# Reshaping a nanobody against a Micromonospora nuclease-family protein

A tryptophan, offering its broad ring from a strand, was the landmark of this site. It belonged to our target, a PD-(D/E)XK nuclease superfamily protein from Micromonospora.

The target sequence, possibly a single domain: MVTALAVLSHPQVASKADERLLEALLLAGLRCIPGLADALFRCGPDVAFDLGQRGRQADIVGTRAGQIVIECEVKIRSRLNSQQDDDTQLDKYASHAPAEAQLFLLTTQAHHAKLSAYLAHVRSLDRWSLLWLPDVYTAIEKSAGRIAPGDGSAERLACALARLR

The starting nanobody: QVQLQESGGGLVQAGGSLRLSCAASGRTDDIDDMAWFRQTPGKEREFVAAIYFSQDTALYADSVKGRLTISRGNAKNTVSLQMNVLKPDDTAVYYCAARVWEGQRIIRYWGQGTQVTVSS

Predicted structure:
């Protein structure tokens, strides 16, 4: 029961998981767990999250009052070994993002050497902040722990799981 | 507001080493990352290396990989750049930069720069 969101952060899932699954779980959490977005992105309240427009935006986009304030790209370990314009993709997202938007790269594990090699050609690297998947798990636990007894924490988890479907 | 103070620049012969240091002071409770950039006359400032504080993840430009190392310093909110096997082409002004969370915004601050000169 606690485990569906913990699965998001588990190293075994990350090493074998489809990026689409991780994106869906993260999006559901951002929509359904109060305070999670602020814990991860420091964005404050009233940010609406959706999938980014393919080819133009990062995987997850947050808007406030119709303005993009957050873009988050998810790169799992298996995709860190991918070739084909992945590093130019981050530059394209940064070039299209509003200057005030905050850009985050979420990666899944042991990423010092592989992450550095993957990012070596990204010219916009200094626009991107890093999120590490275990930090997402910690933020989920802290946000869930702020829920008062009887305030529907089981319904919030069910909402997150339902949005995966 | 954040102030950045670089130190450790100077003159060194080719093949030698230098260690640059940068200390952040002021509102430094929420540093996202600290970085080094360098600039030669007539060129744009170029990224050298960054370290992200949440995971101590170091990233490097291709041009310096294997010779330069960024690390957290012993003092709080300090980073250093270990520069080995220096070449005349490494001659530049080296700038420290930091991105700091201030409420819901991330703000970039720059140091004044420190000169590194590598003589042949």
């Amino acid at each position: 029961m606690v485990t569906a969101l913990a699965v998001l952060s588990h190293p075994q899932v990350a090493s074998k998981a489809d990026e689409r699954l991780l994106e869906a779980l993260l999006l559901a959490g951002l929509r359904c767990i109060p305070g999670l977005a602020d814990a991860l992105f420091r964005c404050g309240p009233d940010v609406a999250f959706d999938l980014g427009q393919r080819g133009r935006q990062a995987d997850i986009v947050g808007t406030r009052a119709g303005q993009i304030v957050i873009e988050c790209e998810v790169k799992i370990r298996s995709r860190l070994n991918s070739q084909q314009d992945d590093d130019t993709q981050l530059d394209k997202y940064a070039s299209h993002a509003p200057a005030e938007a905050q850009l985050f790269l979420l990666t899944t594990q042991a990423h010092h050497a592989k992450l550095s090699a993957y990012l070596a050609h990204v010219r916009s690297l200094d626009r991107w902040s890093l999120l590490w998947l275990p930090d997402v798990y910690t933020a989920i636990e802290k946000s869930a722990g702020r829920i008062a007894p009887g305030d529907g924490s089981a319904e919030r988890l069910a909402c997150a799981l339902a949005r995966l479907r | 507001q954040v102030q950045l103070q670089e130190s450790g620049g100077g003159l060194v012969q080719a093949g030698g080493s230098l260690r640059l240091s940068c200390a952040a002071s002021g509102r430094t409770d929420d540093i996202d990352d600290m970085a080094w950039f360098r600039q030669t006359p007539g060129k744009e400032r170029e990224f050298v290396a960054a370290i992200y504080f949440s995971q101590d993840t170091a990233l490097y430009a291709d041009s310096v990989k294997g010779r330069l190392t960024i690390s957290r310093g012993n003092a709080k909110n300090t980073v250093s750049l270990q520069m080995n096997v220096l070449k005349p082409d490494d001659t530049a002004v080296y700038y420290c930069a930091a991105r700091v969370w201030e409420g819901q915004r991330i703000i970039r601050y720059w140091g004044q720069g420190t000169q590194v000169t590598v003589s042949s």

Numbering runs sequentially along each chain, not by an antibody scheme. Every structure and binding effect here was inferred by computation, and none was measured. Each mutant was built on the running best and compared with it.

## Serine in place of Asp30

We began in the binder's CDR1, where Asp30 formed a salt bridge with target Arg42. With serine there, predicted affinity decreased. No reliable pose emerged, but losing the charge pair was a plausible cause.

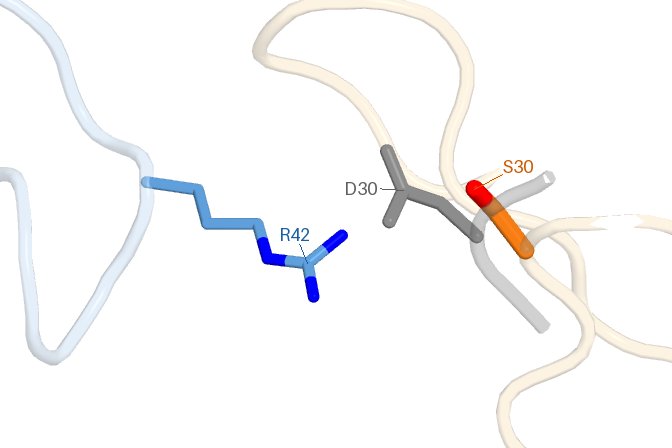
Serine (orange) in place of binder Asp30 (gray), with target Arg42 (blue). Throughout, dashed lines are the polar contacts of just the one model drawn; the text goes by what most predictions agree on, which may be fewer bonds.

## Leucine in place of Trp101

In CDR3, Trp101 rested against target Arg42, Gln102 and Phe104. Leucine was strongly disfavored by the calculation. The mutant's placement was uncertain; presumably leucine could not cover the surface that the flat indole ring had spanned.

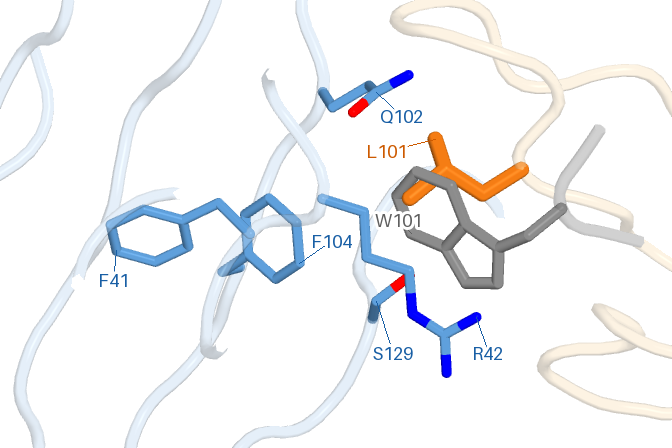
Leucine in place of Trp101, overlaid on the earlier pose near target Arg42, Gln102 and Phe104.

## Glycine in place of Arg108

Arg108 of CDR3 held target Asp126 through a salt bridge and a hydrogen bond to its backbone. The predicted effect of glycine was negative. No dependable structure resulted, though without a side chain neither interaction could have survived.

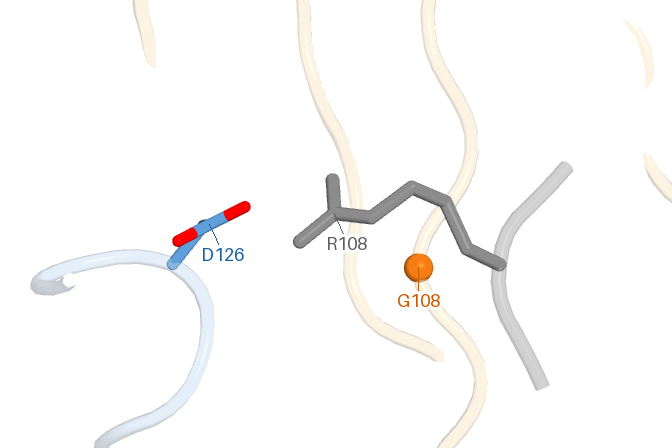
Glycine in place of Arg108, with target Asp126.

## Isoleucine in place of Tyr52, valine in place of Thr57, glutamate in place of Gln104

In CDR2, Tyr52 hydrogen-bonded to the target's Trp128 backbone and leaned on Leu130, while Thr57 grazed target His111 and Leu115. In CDR3, Gln104 met target Cys43 and bonded through its own backbone to Gln102. The triple mutant was far less likely to bind, by the model. With its pose unresolved, no single substitution could be blamed.

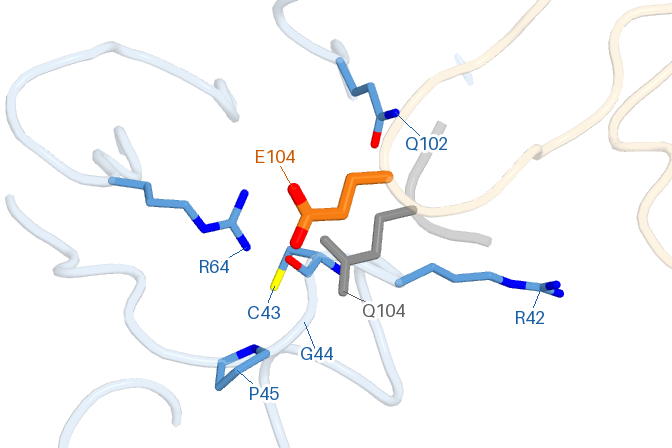
Glutamate in place of Gln104, overlaid on the earlier pose near target Cys43 and Gln102.

## Threonine in place of Trp101

Next, small, polar threonine replaced the ring lying against target Arg42, Gln102 and Phe104. Predicted affinity fell, and no trustworthy pose was found. Together with leucine, this suggested that the patch needed a broad aromatic surface.

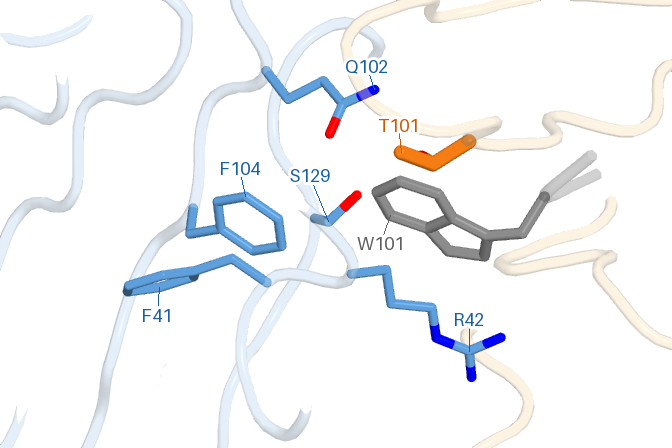
Threonine in place of Trp101, overlaid on the earlier pose near target Arg42, Gln102 and Phe104.

## Isoleucine in place of Tyr52

This substitution now came alone, removing the tyrosine that reached target Trp128 and Leu130. The calculation disfavored it, though less than the triple mutant. Isoleucine may have fitted this spot poorly, but there was no firm pose to show how.

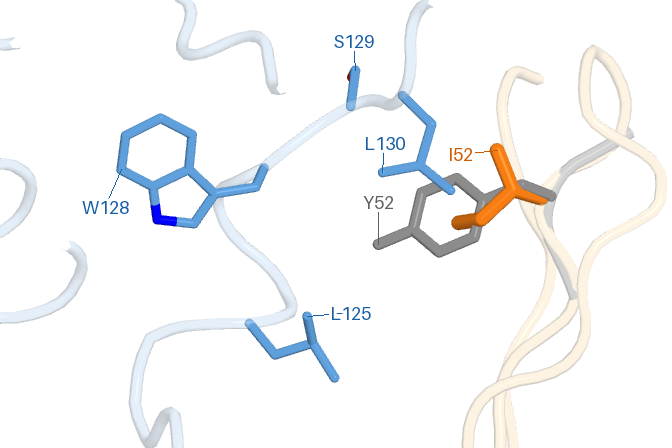
Isoleucine in place of Tyr52, overlaid on the earlier pose near target Trp128 and Leu130.

## Arginine in place of Gln55, valine in place of Thr57, tyrosine in place of Gln104

Gln55 of CDR2 lay on target Trp132 and hydrogen-bonded to Asp135. Thr57 skimmed target His111 and Leu115, and Gln104 met target Cys43 and Gln102. The predicted effect was positive, and this mutant became the running best.

Arg55 stayed on Trp132 and formed a salt bridge with Asp135. Val57 nestled against target His112 and Trp132, and Tyr104 covered the target's Cys43, Gly44 and Pro45 loop. Charge pairing and wider packing probably helped, but the credit could not be divided.

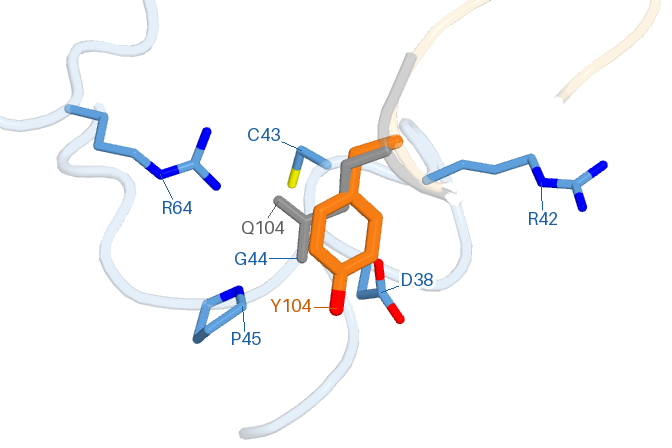
Tyrosine in place of Gln104, with target Cys43, Gly44 and Pro45.

## Valine in place of Tyr52

In the new running best, Tyr52 leaned on target Leu130 without its earlier hydrogen bond. With valine, predicted affinity increased, and the substitution was kept. Val52 only brushed Leu130, so contacts did not explain the gain. The contrast with isoleucine might have reflected valine's smaller size or the changed neighbors.

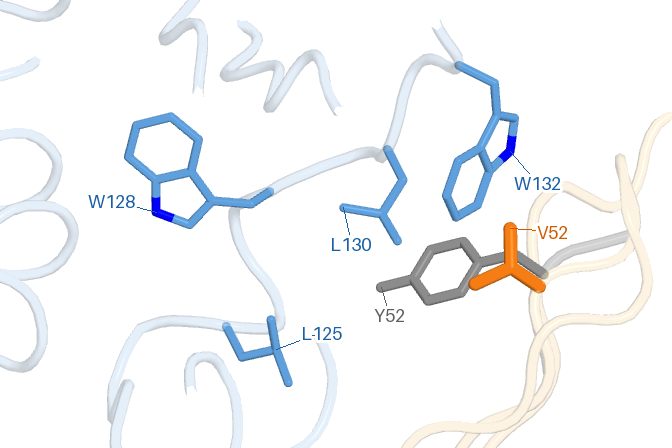
Valine in place of Tyr52, with target Trp128, Leu130 and Trp132.

## Asparagine in place of Arg99

Arg99 of CDR3 hydrogen-bonded to the target backbone at Asp126 and Trp128. Asparagine had a large negative predicted effect. The binder adopted another pose, with Asn99 just grazing target Leu125, probably because the shorter side chain could not reach those backbone atoms.

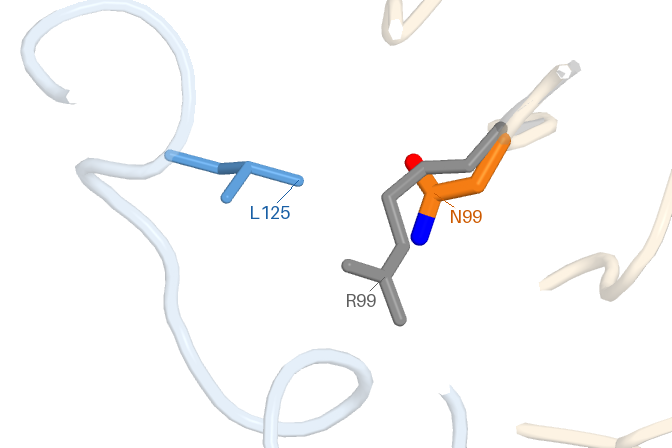
Asparagine in place of Arg99 near target Leu125, with the old binder overlaid on the new pose.

## Leucine in place of Ala58

Ala58 of CDR2 made only glancing contact with target Ser116. Leucine left predicted affinity about the same, and alanine stayed. Leu58 touched Ser116 just as lightly, while binder Arg55 lost a contact with target Pro134. The extra bulk apparently found nothing to fill.

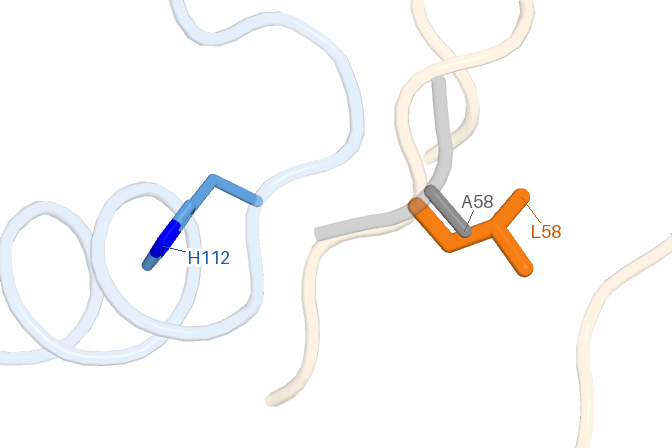
Leucine in place of Ala58, with target His112.

## Arginine in place of Leu59, serine in place of Arg99 and of Tyr104

Leu59 of CDR2 sat against target Ser116 and Leu119, Arg99 held the target backbone, and Tyr104 covered the target's Cys43 loop. By the model, this mutant was less likely to bind. In an altered pose, Arg59 met target Gln83, Ser99 brushed target Leu125, and Ser104 paired backbones with target Leu130. These contacts seemingly failed to compensate for those lost.

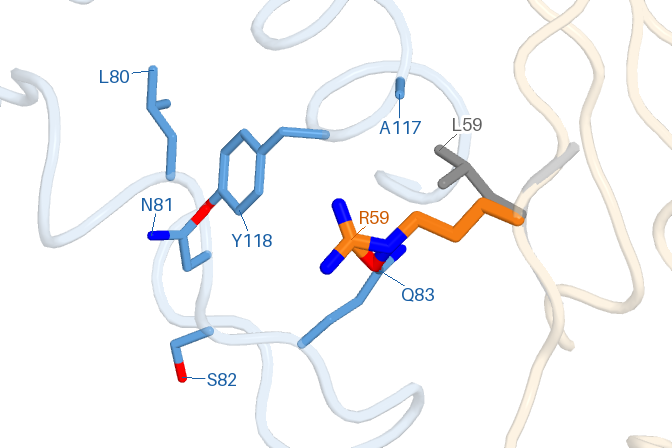
Arginine in place of Leu59 near target Gln83, with the old binder overlaid on the new pose.

## Threonine in place of Arg99

Here threonine alone replaced the arginine bonded to target Asp126 and Trp128. Predicted affinity decreased sharply. The pose changed, leaving Thr99 scarcely touching target Leu125. Every shorter residue tried here had accompanied a different pose, suggesting that arginine's reach helped orient the binder.

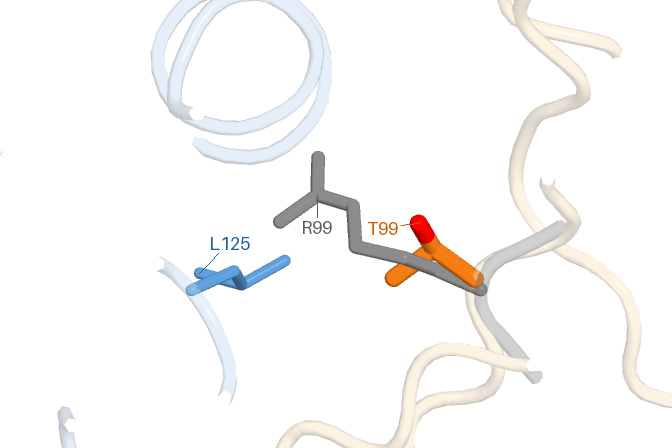
Threonine in place of Arg99 near target Leu125, with the old binder overlaid on the new pose.

## Phenylalanine in place of Ile106

Ile106 of CDR3 hardly reached target Gln102 and Ser129. Phenylalanine was disfavored by the calculation. Yet it packed against target Phe104 and Ser129, and its backbone bonded to Gln102. Binder Val52 and Arg105 also gained packing, on target Leu130 and Gln102 respectively, while Arg55 lost target Pro134. These mostly richer contacts did not explain the result.

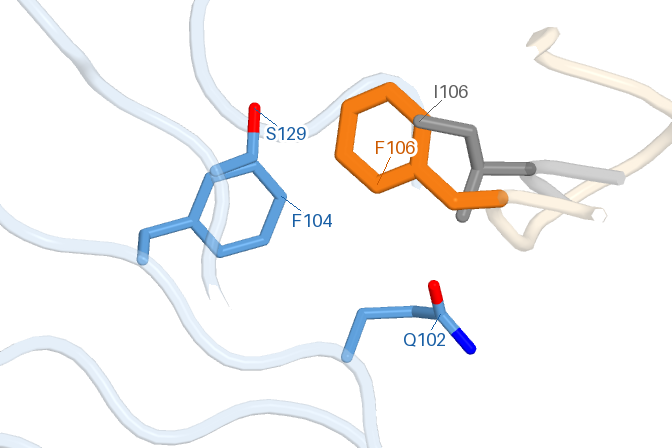
Phenylalanine in place of Ile106, with target Gln102, Phe104 and Ser129.

## Glutamate in place of Asp30, asparagine in place of Ala58, glutamate in place of Leu59

Asp30 paired with target Arg42, Ala58 skimmed target Ser116, and Leu59 rested on target Ser116 and Leu119. The predicted effect was strongly negative, and no convincing pose emerged. A charge beside nonpolar Leu119 may have been costly, though none of these substitutions was tested alone.

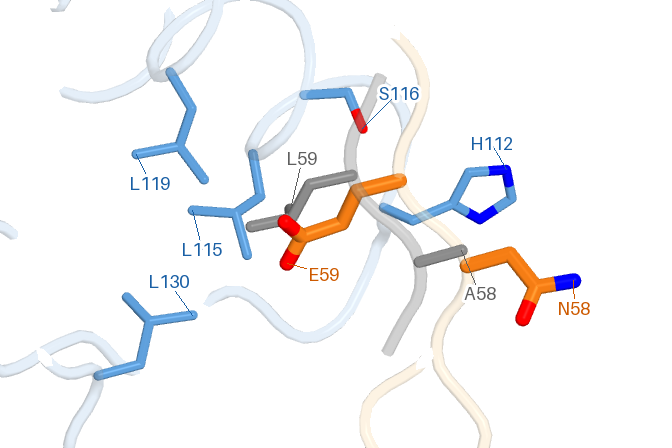
Glutamate in place of Leu59 and asparagine in place of Ala58, with target Leu115, Ser116 and Leu119.

## Serine in place of Arg108

By now, Arg108 held target Asp126 only by the hydrogen bond to its backbone. Serine made binding much less likely, by the model. The complex could not be placed reliably, but serine, like glycine, was presumably too short to keep that bond.

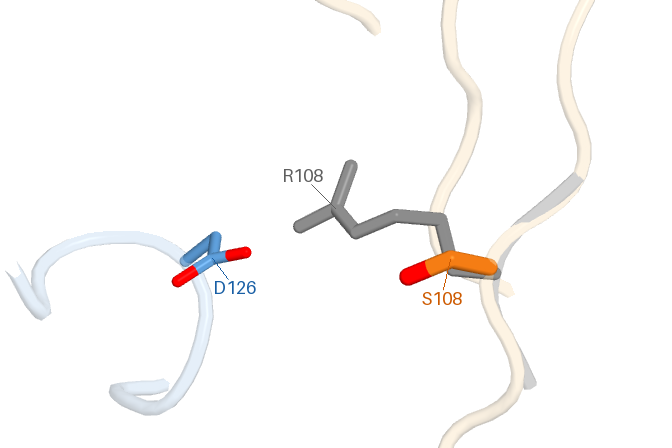
Serine in place of Arg108, overlaid on the earlier pose near target Asp126.

## Tyrosine in place of Asp32

Asp32 of CDR1 lightly touched target Ser129. The calculation favored tyrosine, which joined the running best. Tyr32 lay against Ser129 and hydrogen-bonded to the target's Leu130 backbone. A long ring tipped with a hydroxyl probably suited this strand by supplying both packing and a polar partner.

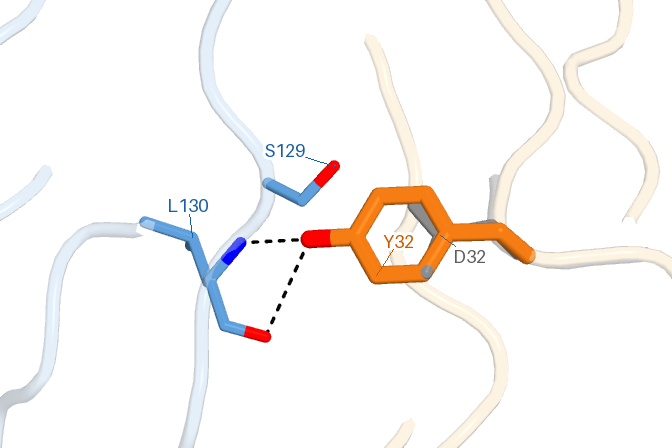
Tyrosine in place of Asp32, with target Ser129 and Leu130.

## Glutamine in place of Ile106

Ile106 still sat at the fringe of target Gln102 and Ser129. With glutamine, predicted affinity increased, and the substitution was retained. Gln106 hydrogen-bonded to Ser129. Elsewhere, binder Leu59 gained packing against target Leu125, and binder Asp62 packed and paired backbones with target Ala120. A flexible amide seemed to suit Ser129 better than isoleucine or phenylalanine, although the distant adjustments may also have contributed.

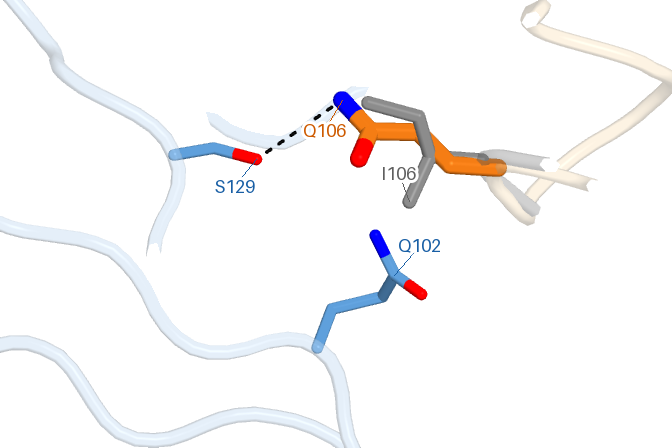
Glutamine in place of Ile106, with target Gln102 and Ser129.

## Tyr32, Val52, Arg55, Val57, Tyr104 and Gln106 together

That last mutant was the overall best. By the model, it was far more likely to bind than the starting nanobody, and its interface was predicted with confidence.

Its sequence: QVQLQESGGGLVQAGGSLRLSCAASGRTDDIYDMAWFRQTPGKEREFVAAIVFSRDVALYADSVKGRLTISRGNAKNTVSLQMNVLKPDDTAVYYCAARVWEGYRQIRYWGQGTQVTVSS

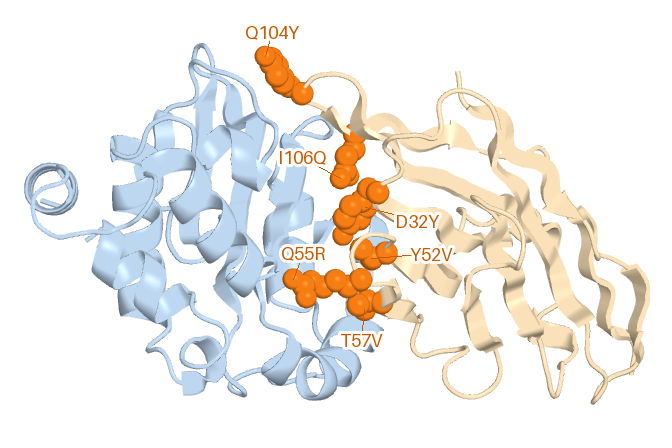
The final complex, with the target pale blue, the binder pale orange and the substituted side chains as orange spheres.

So what did this target want? The predictions favored long hydrogen-bonding side chains along its Asp126 to Leu130 stretch, supplied by binder Arg99, Arg108, Tyr32 and Gln106. They favored aromatic cover, with Trp101 over target Arg42 and Phe104, and complementary charge, with Asp30 beside Arg42. Arg55 at target Asp135, Val57 at target Trp132 and Tyr104 on the target's Cys43 loop were favored as a group. In that setting, compact valine suited binder position 52, and nonpolar Leu59 lay among target leucines.

The predictions argued against shortening Arg99 or Arg108, shrinking Trp101, or removing Asp30's charge. They also disfavored phenylalanine at 106, isoleucine at 52 in the starting background, and both combinations that put a charge at 59.